# Fitting a nanobody to a SnoaL-like domain

A tyrosine sits on a strand of our target, a SnoaL-like domain-containing protein from Gallaecimonas, at a site that mixes greasy side chains with polar helices and loops.

Target: MRLLYLLFLLLSTAAMANQDPLLLARKYMQAYTAMDYGELEQLYHFDAVFEDPSAAVQGNSQKLAGRQAILGFLKKAQRGVGQIRFVENNHMVIGSWVILVGEYHYLVSGPQFGLGPQPVWIVVKGITELNVDTGNQQIRTHRDMLDYEALPEQLQ

Starting nanobody: EVQLQASGGGFVQPGGSLRLSCAASGYTSSLKSVGWFRQAPGKEREFVSAIIWGKRVTTYYADSVKGRFTISRDNSKNTVYLQMNSLRAEDTATYYCAPWPLNPMAAGIDDIDYWGQGTQVTVSS

The two are predicted to dock like this:
């Protein structure tokens, strides 16, 4: 009787944690910024969408459909990135949408950006919007709206 | 969206000179960087030179063109130039200009959405 009650309590608390969109979003952000492609493969829905319409100001917008397309893109795009950190300043949860307001800190390759031989830290502020599926513990959408127009002043 | 158009290519003898132009049209107020790239037949597109204009102007060159090529900008004409001197046969390629990708998630050439129409440079005796 006591063991079954303790097992029920443990299962009940785990089920409640699984229903938290913010917890899932933060778990995803940990894997995303760690460049953990193995965990990301488990976290992306098969039909997941990754997009960054804000990069259009640099002639480099992104919209990718499907888990494998996203992973292929990330592996290629992040070759020159030594480290990623996301500093969360605020958040909002609206149903299955989690909106994260904050700063991406990137350690980038100097040669890749024409910035000489040394790695350079850069900061890009903005919003990451995540559509999450707490039932399957997966991400349906990752959408960035980042302030790339502020970058040239940092690179001086 | 910004659209960039490369022009000024042609035939030239070894040791000759050409000046390429990259003219911007459309919404240009956020444009702060331009890169020149080239592609020879059977080769991948490669970086040639870049100019960034934030608080100050900074220029970059591939090692193969340093001292021979000069990138510059005419702010009044919204135009970036590539002055190519002491041209060699290995400089023969189609030359392109594009916004220099300052997105940390850009892998350079592969992430450029818009290639300006290329201009052919042919260096031959």
């Amino acid at each position: 009787m006591r063991l079954l009650y303790l097992l029920f309590l443990l299962l009940s608390t785990a089920a409640m944690a699984n229903q938290d969109p913010l917890l899932l979003a933060r778990k995803y952000m940990q894997a995303y910024t760690a460049m953990d492609y193995g965990e990301l493969e488990q976290l992306y829905h098969f039909d997941a969408v990754f997009e960054d319409p804000s990069a259009a100001v640099q002639g480099n917008s992104q919209k990718l459909a499907g888990r494998q397309a996203i992973l292929g893109f990330l592996k290629k795009a992040q070759r020159g990135v030594g480290q990623i950190r996301f500093v969360e300043n605020n958040h909002m949860v609206i149903g299955s949408w989690v909106i994260l307001v904050g700063e991406y800190h990137y350690l980038v390759s100097g040669p890749q950006f024409g910035l000489g031989p040394q790695p350079v830290w850069i900061v890009v502020k903005g919003i990451t919007e995540l559509n999450v599926d707490t039932g399957n513990q997966q991400i349906r959408t990752h959408r960035d709206m980042l302030d790339y127009e502020a970058l040239p002043e940092q690179l001086q | 969206e910004v659209q960039l158009q490369a022009s000024g290519g042609g035939f030239v003898q070894p040791g000759g000179s050409l000046r390429l132009s990259c003219a911007a049209s459309g919404y240009t107020s956020s444009l702060k960087s331009v890169g020149w790239f080239r592609q020879a037949p059977g080769k991948e597109r490669e970086f040639v030179s870049a100019i960034i204009w934030g608080k100050r102007v900074t220029t970059y060159y591939a090692d193969s063109v340093k001292g021979r090529f000069t990138i510059s900008r005419d702010n009044s004409k919204n135009t970036v130039y590539l002055q190519m001197n002491s041209l060699r046969a290995e400089d023969t390629a189609t030359y392109y200009c594009a916004p220099w990708p300052l997105n940390p998630m850009a892998a350079g050439i592969d992430d450029i959405d818009y290639w300006g129409q290329g201009t052919q440079v042919t260096v031959s005796s």

That tyrosine is the target's Y106; both chains are numbered sequentially, without antibody conventions. Every structure here is a prediction, and every verdict on binding is computed from those structures, not measured. Mutations are always in the binder, and each design is made from and compared with the reference, the best so far.

## CDR3 and the hydrophobic surface

The starting nanobody has no reliable placement, so its residues have no known partners. What does P104M+A106F+D111S do in CDR3?

Result: The change is predicted to be tolerated, scoring about the same, and the start remains the reference. M104 meets target F73 and A77, F106 meets target Y106, V108 and I122, and S111 has no steady partner. These hydrophobic contacts bring no clear benefit.

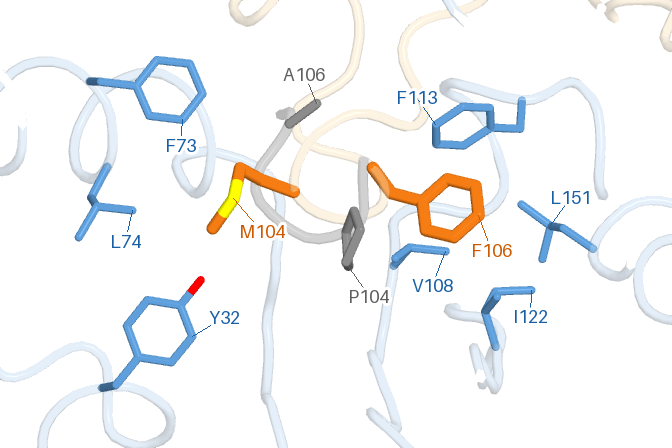
P104M and A106F near target F73, V108 and I122, with the old binder overlaid on the new pose (old side chains gray, new orange, target blue). Here and below, any dashes link polar atoms that lie close in one sampled model; the discussion ignores those that don't recur across predictions.

What about P104F+I112P, again in the unplaced starting CDR3?

Result: A large predicted gain makes this the reference. F104 rests against target V81, Y106 and F113, a natural setting for an aromatic ring. P112 holds no steady contact but may shape the loop, so either mutation could be responsible.

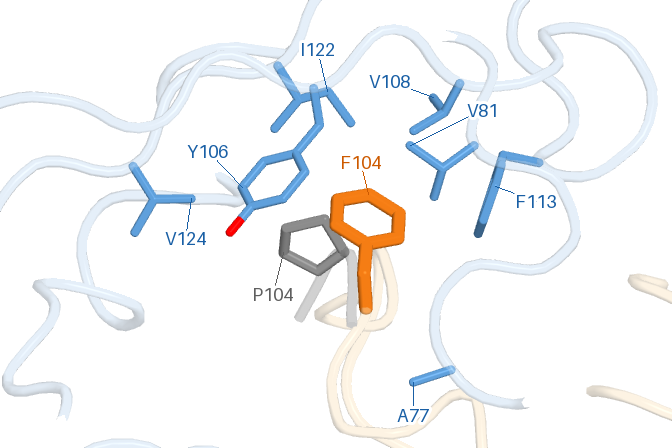
P104F among target V81, Y106 and F113.

In CDR2, T58 grazes target Q156. In CDR3, W100 hydrogen-bonds to the backbone of target F113 and leans on L115 and L155. How does T58E+W100L fare?

Result: It is far less likely to bind, by the model, and no dependable pose emerges. Leucine lacks tryptophan's breadth and its ring NH, a plausible cause, though the new charge at 58 may contribute.

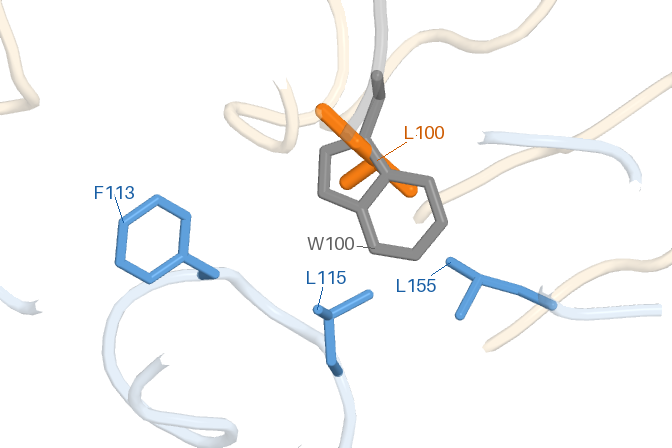
W100L beside target F113, L115 and L155.

Next door, P101 nestles against target L151, P152 and L155, while A107 has no regular partner. What follows from P101E+A107L?

Result: The pair is predicted to be severely damaging, and the binder cannot be placed with confidence. A flexible, charged glutamate probably suits that greasy helix poorly, but it is not tested alone.

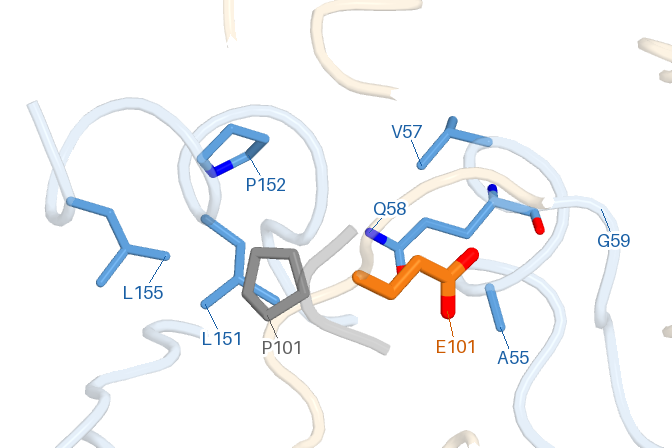
P101E near target L151, P152 and L155, with the variant overlaid on the earlier pose.

## The rim and the CDR3 loop

The backbone of K55 in CDR2 hydrogen-bonds to target Q156, and Y114 in CDR3 lies against target G59 and N60. Where does K55H+Y114E take us?

Result: We expect a weaker binder. H55 only brushes target E153 and Q156, E114 only brushes N60, and the binder's E1 loses its hold on target A56, N60 and S61. The tyrosine ring may help seat this edge.

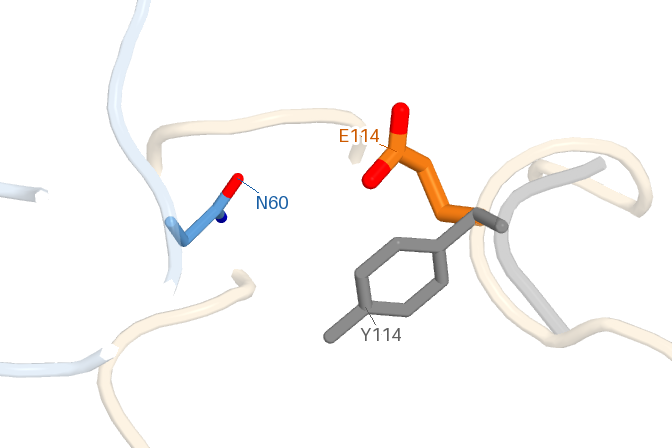
Y114E beside target N60, with the old binder overlaid on the new pose.

N103 touches target Y148 and bonds through its backbone to Q58. F104 lies against target V81, Y106 and F113, and I109 has no steady partner. What should we expect of N103G+F104P+I109L?

Result: This design is inferior by the score. P104 keeps target V81 and Y106, and L109 reaches Q112 and F113, but G103 loses the Q58 bond and binder V2 loses its backbone bond with target A56. Glycine may loosen the loop.

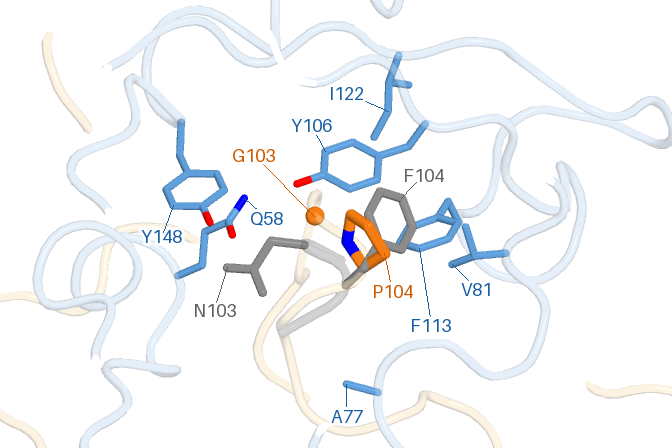
F104P and N103G near target Q58, V81, Y106 and Y148.

Now take W100, by target F113, L115 and L155, together with F104, by target V81, Y106 and F113. What happens with W100F+F104P?

Result: The model predicts a loss. The pose shifts: F100 keeps only target L155, P104 meets Y106, I122, V124 and Y148, and CDR1 finds target A56 and V57. Like leucine, phenylalanine cannot donate the hydrogen bond that may anchor W100.

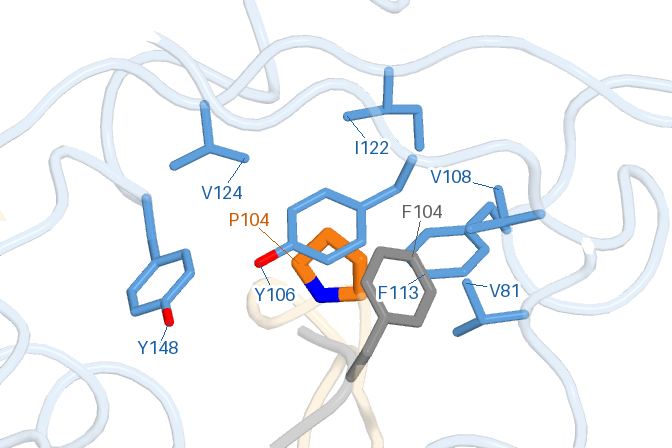
F104P among target Y106, I122, V124 and Y148.

L102 in CDR3 only skims target Q58 and F113, while Y114 covers target G59 and N60. How does L102V+Y114Q compare?

Result: It is less likely to bind, by the model. V102 skims the same partners, but Q114 makes just a faint contact with target N60, and the binder's E1 and V2 lose hydrogen bonds. Again, removing the ring may unsettle the rim.

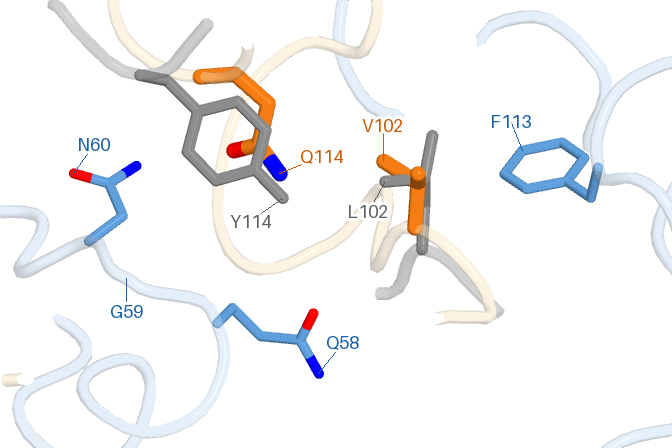
Y114Q and L102V near target Q58, G59, N60 and F113.

Consider K55N+P101Q+A107P. K55 bonds to target Q156, P101 sits against target L151, P152 and L155, and A107 has no lasting contact. What is the effect?

Result: The predicted loss is large, with no trustworthy pose. Glutamine is neutral, so charge at 101 cannot explain both failures. Losing proline's rigid ring could, although the other mutations remain suspects.

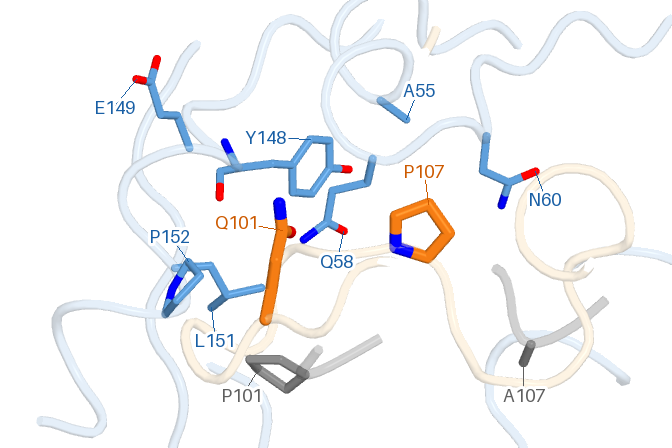
P101Q and A107P near target Q58, L151 and P152, with the variant overlaid on the earlier pose.

N103 contacts target Q58 and Y148, whereas D110, further along CDR3, hardly reaches target K76. What does N103S+D110Y bring?

Result: It is predicted to be advantageous and becomes the reference. S103 preserves asparagine's contacts, while Y110 lies against target R79 and Q112 and hydrogen-bonds to the latter. Binder A106, I109 and Y114 also gain contacts. Tyrosine's added reach is an appealing explanation, but serine may help too.

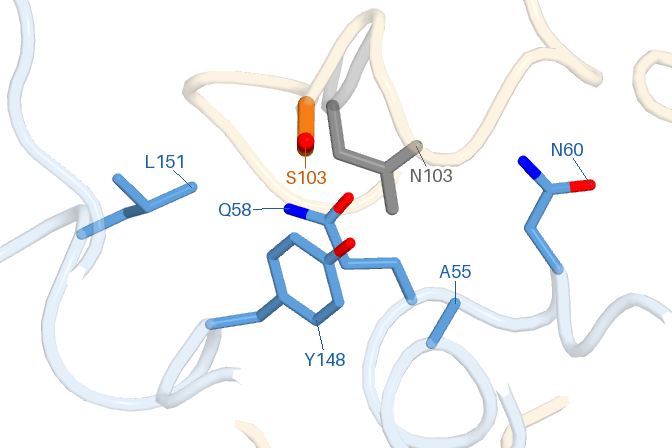
N103S beside target Q58 and Y148.

## CDR3 and its neighbouring loops

In this reference, F104 touches target V81 and Y106, and I109 touches target F113. How does F104P+I109L do?

Result: A much weaker binder is expected. P104 still meets target V81 and Y106 and adds V108, but L109 merely grazes Q112, and binder E1 and V2 lose contacts around target A56 to G59. The local changes hardly explain so large a drop.

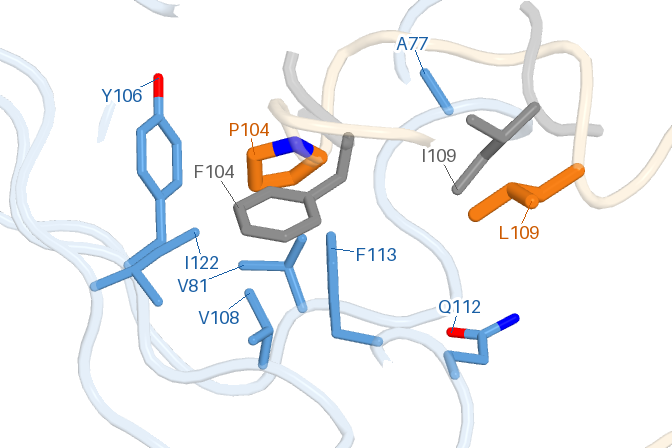
F104P and I109L near target V81, Y106, Q112 and F113.

R56 in CDR2 bonds through its backbone to target Q156. M105 touches target Y106, and Y114 touches N60 and bonds to the Q58 backbone. What comes of R56W+M105V+Y114G?

Result: The combination is predicted to be damaging. W56 and V105 keep their predecessors' partners, but G114 holds nothing steadily, and binder P101 and A106 lose backbone bonds to target Q58 and N60. Losing Y114 is once more a likely contributor.

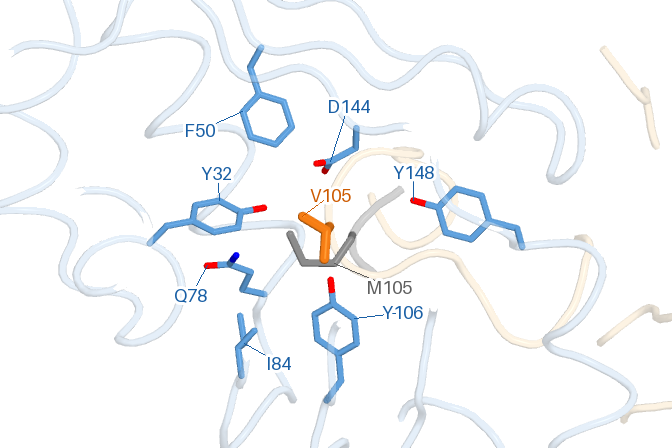
M105V near target Q78, Y106 and Y148.

S33 in CDR1 touches target P152, and L102 lightly meets target Q58 and F113. What do we get from S33M+L102Q?

Result: This one is far inferior by the score. M33 keeps target P152 and Q102 settles against Q58, yet binder V2 loses A56, V57 and Q58 on the target. Extra bulk or polarity may displace the binder, though the contacts do not say which.

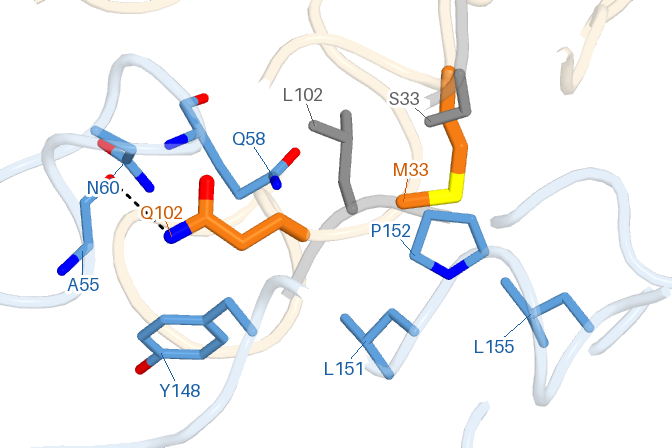
L102Q and S33M near target Q58, L151 and P152.

I52 in CDR2 rests on target P152 and Q156, and M105 on target Y106. What about I52L+M105F?

Result: Binding is far less likely, by the model, and no convincing pose is found. A rigid ring may not fit where flexible methionine does, but this pair cannot separate the two mutations.

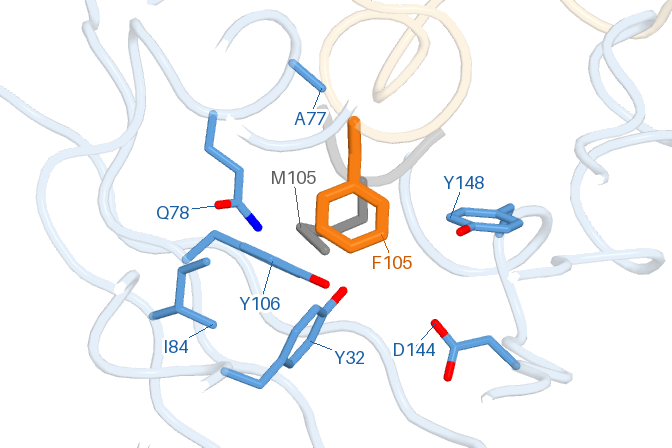
M105F near target A77, Q78, Y106 and Y148.

I52 touches target P152 and Q156, F104 touches target V81 and Y106, and I109 touches target F113. How does I52L+F104P+I109L turn out?

Result: It is expected to be a stronger binder and becomes the reference. L52 and L109 keep their predecessors' partners, P104 reaches target V81, Y106, V108 and F113, and binder L102 and A106 gain target F113 and Y148, respectively. Because F104P+I109L alone scored far lower, I52L makes the difference in this background, perhaps by subtly reseating the binder.

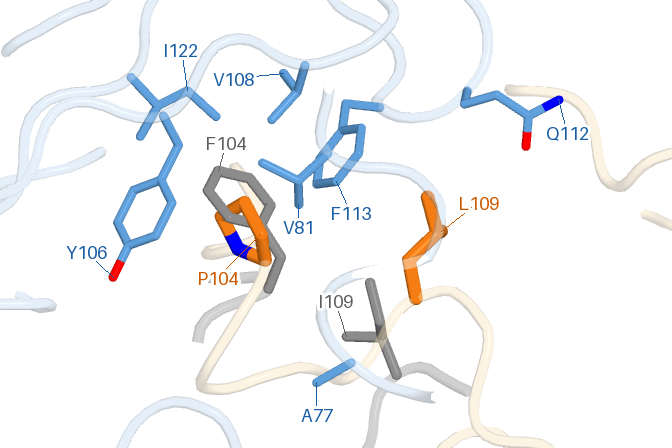
F104P and I109L near target Y106, V108 and F113.

In CDR1, L31 has no steady partner and S33 grazes target P152. P101 lies against target L151, P152 and L155, its backbone bonded to Q58. What does L31S+S33T+P101A do?

Result: We see a heavy predicted loss and no reliable pose. With even small, nonpolar alanine failing here, proline's shape probably matters, though the CDR1 mutations could share the blame.

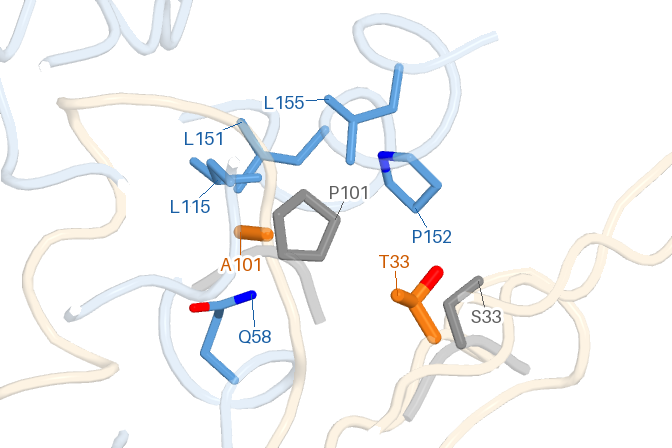
P101A and S33T near target Q58, L151, P152 and L155, with the variant overlaid on the earlier pose.

## The whole interface

The best design carries I52L+N103S+I109L+D110Y+I112P, with position 104 back to its original proline. It is far superior to the start by the score, and its predicted interface is moderately confident.

Final nanobody: EVQLQASGGGFVQPGGSLRLSCAASGYTSSLKSVGWFRQAPGKEREFVSAILWGKRVTTYYADSVKGRFTISRDNSKNTVYLQMNSLRAEDTATYYCAPWPLSPMAAGLYDPDYWGQGTQVTVSS

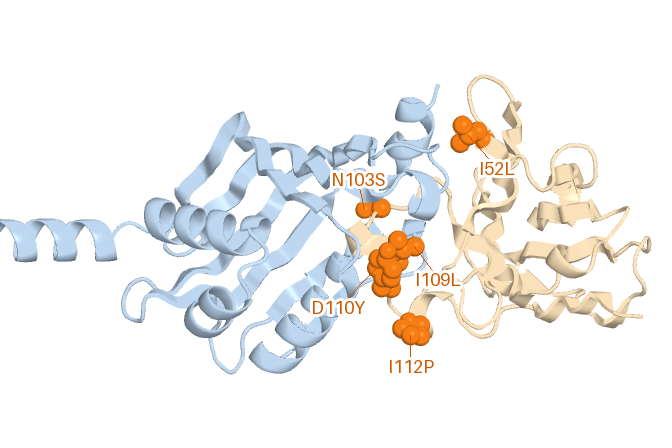
The final complex, target pale blue and binder pale orange, with side chains that differ from the start as orange spheres.

What does this target want? The predictions favor an interface led by CDR3, with tryptophan at 100 bonding to the target's F113 backbone and proline at 101 against target L151, P152 and L155. Small, polar S103 suits target Q58 and Y148. Nonpolar 104 and flexible M105 cover target Y106, with phenylalanine or proline serving at 104 depending on the other residues.

Around that core, the predictions favor L52 against target P152 and Q156, an aliphatic side chain at 109 against F113, and tyrosines at 110 and 114, beside R79 and N60 respectively. Binder D111 adds a salt bridge to target K76.

They argue against replacing W100, P101 or Y114 and, more tentatively, against glycine at 103, a ring at 105 or S33M+L102Q. Those mutations always came in groups, so each warning is an inference.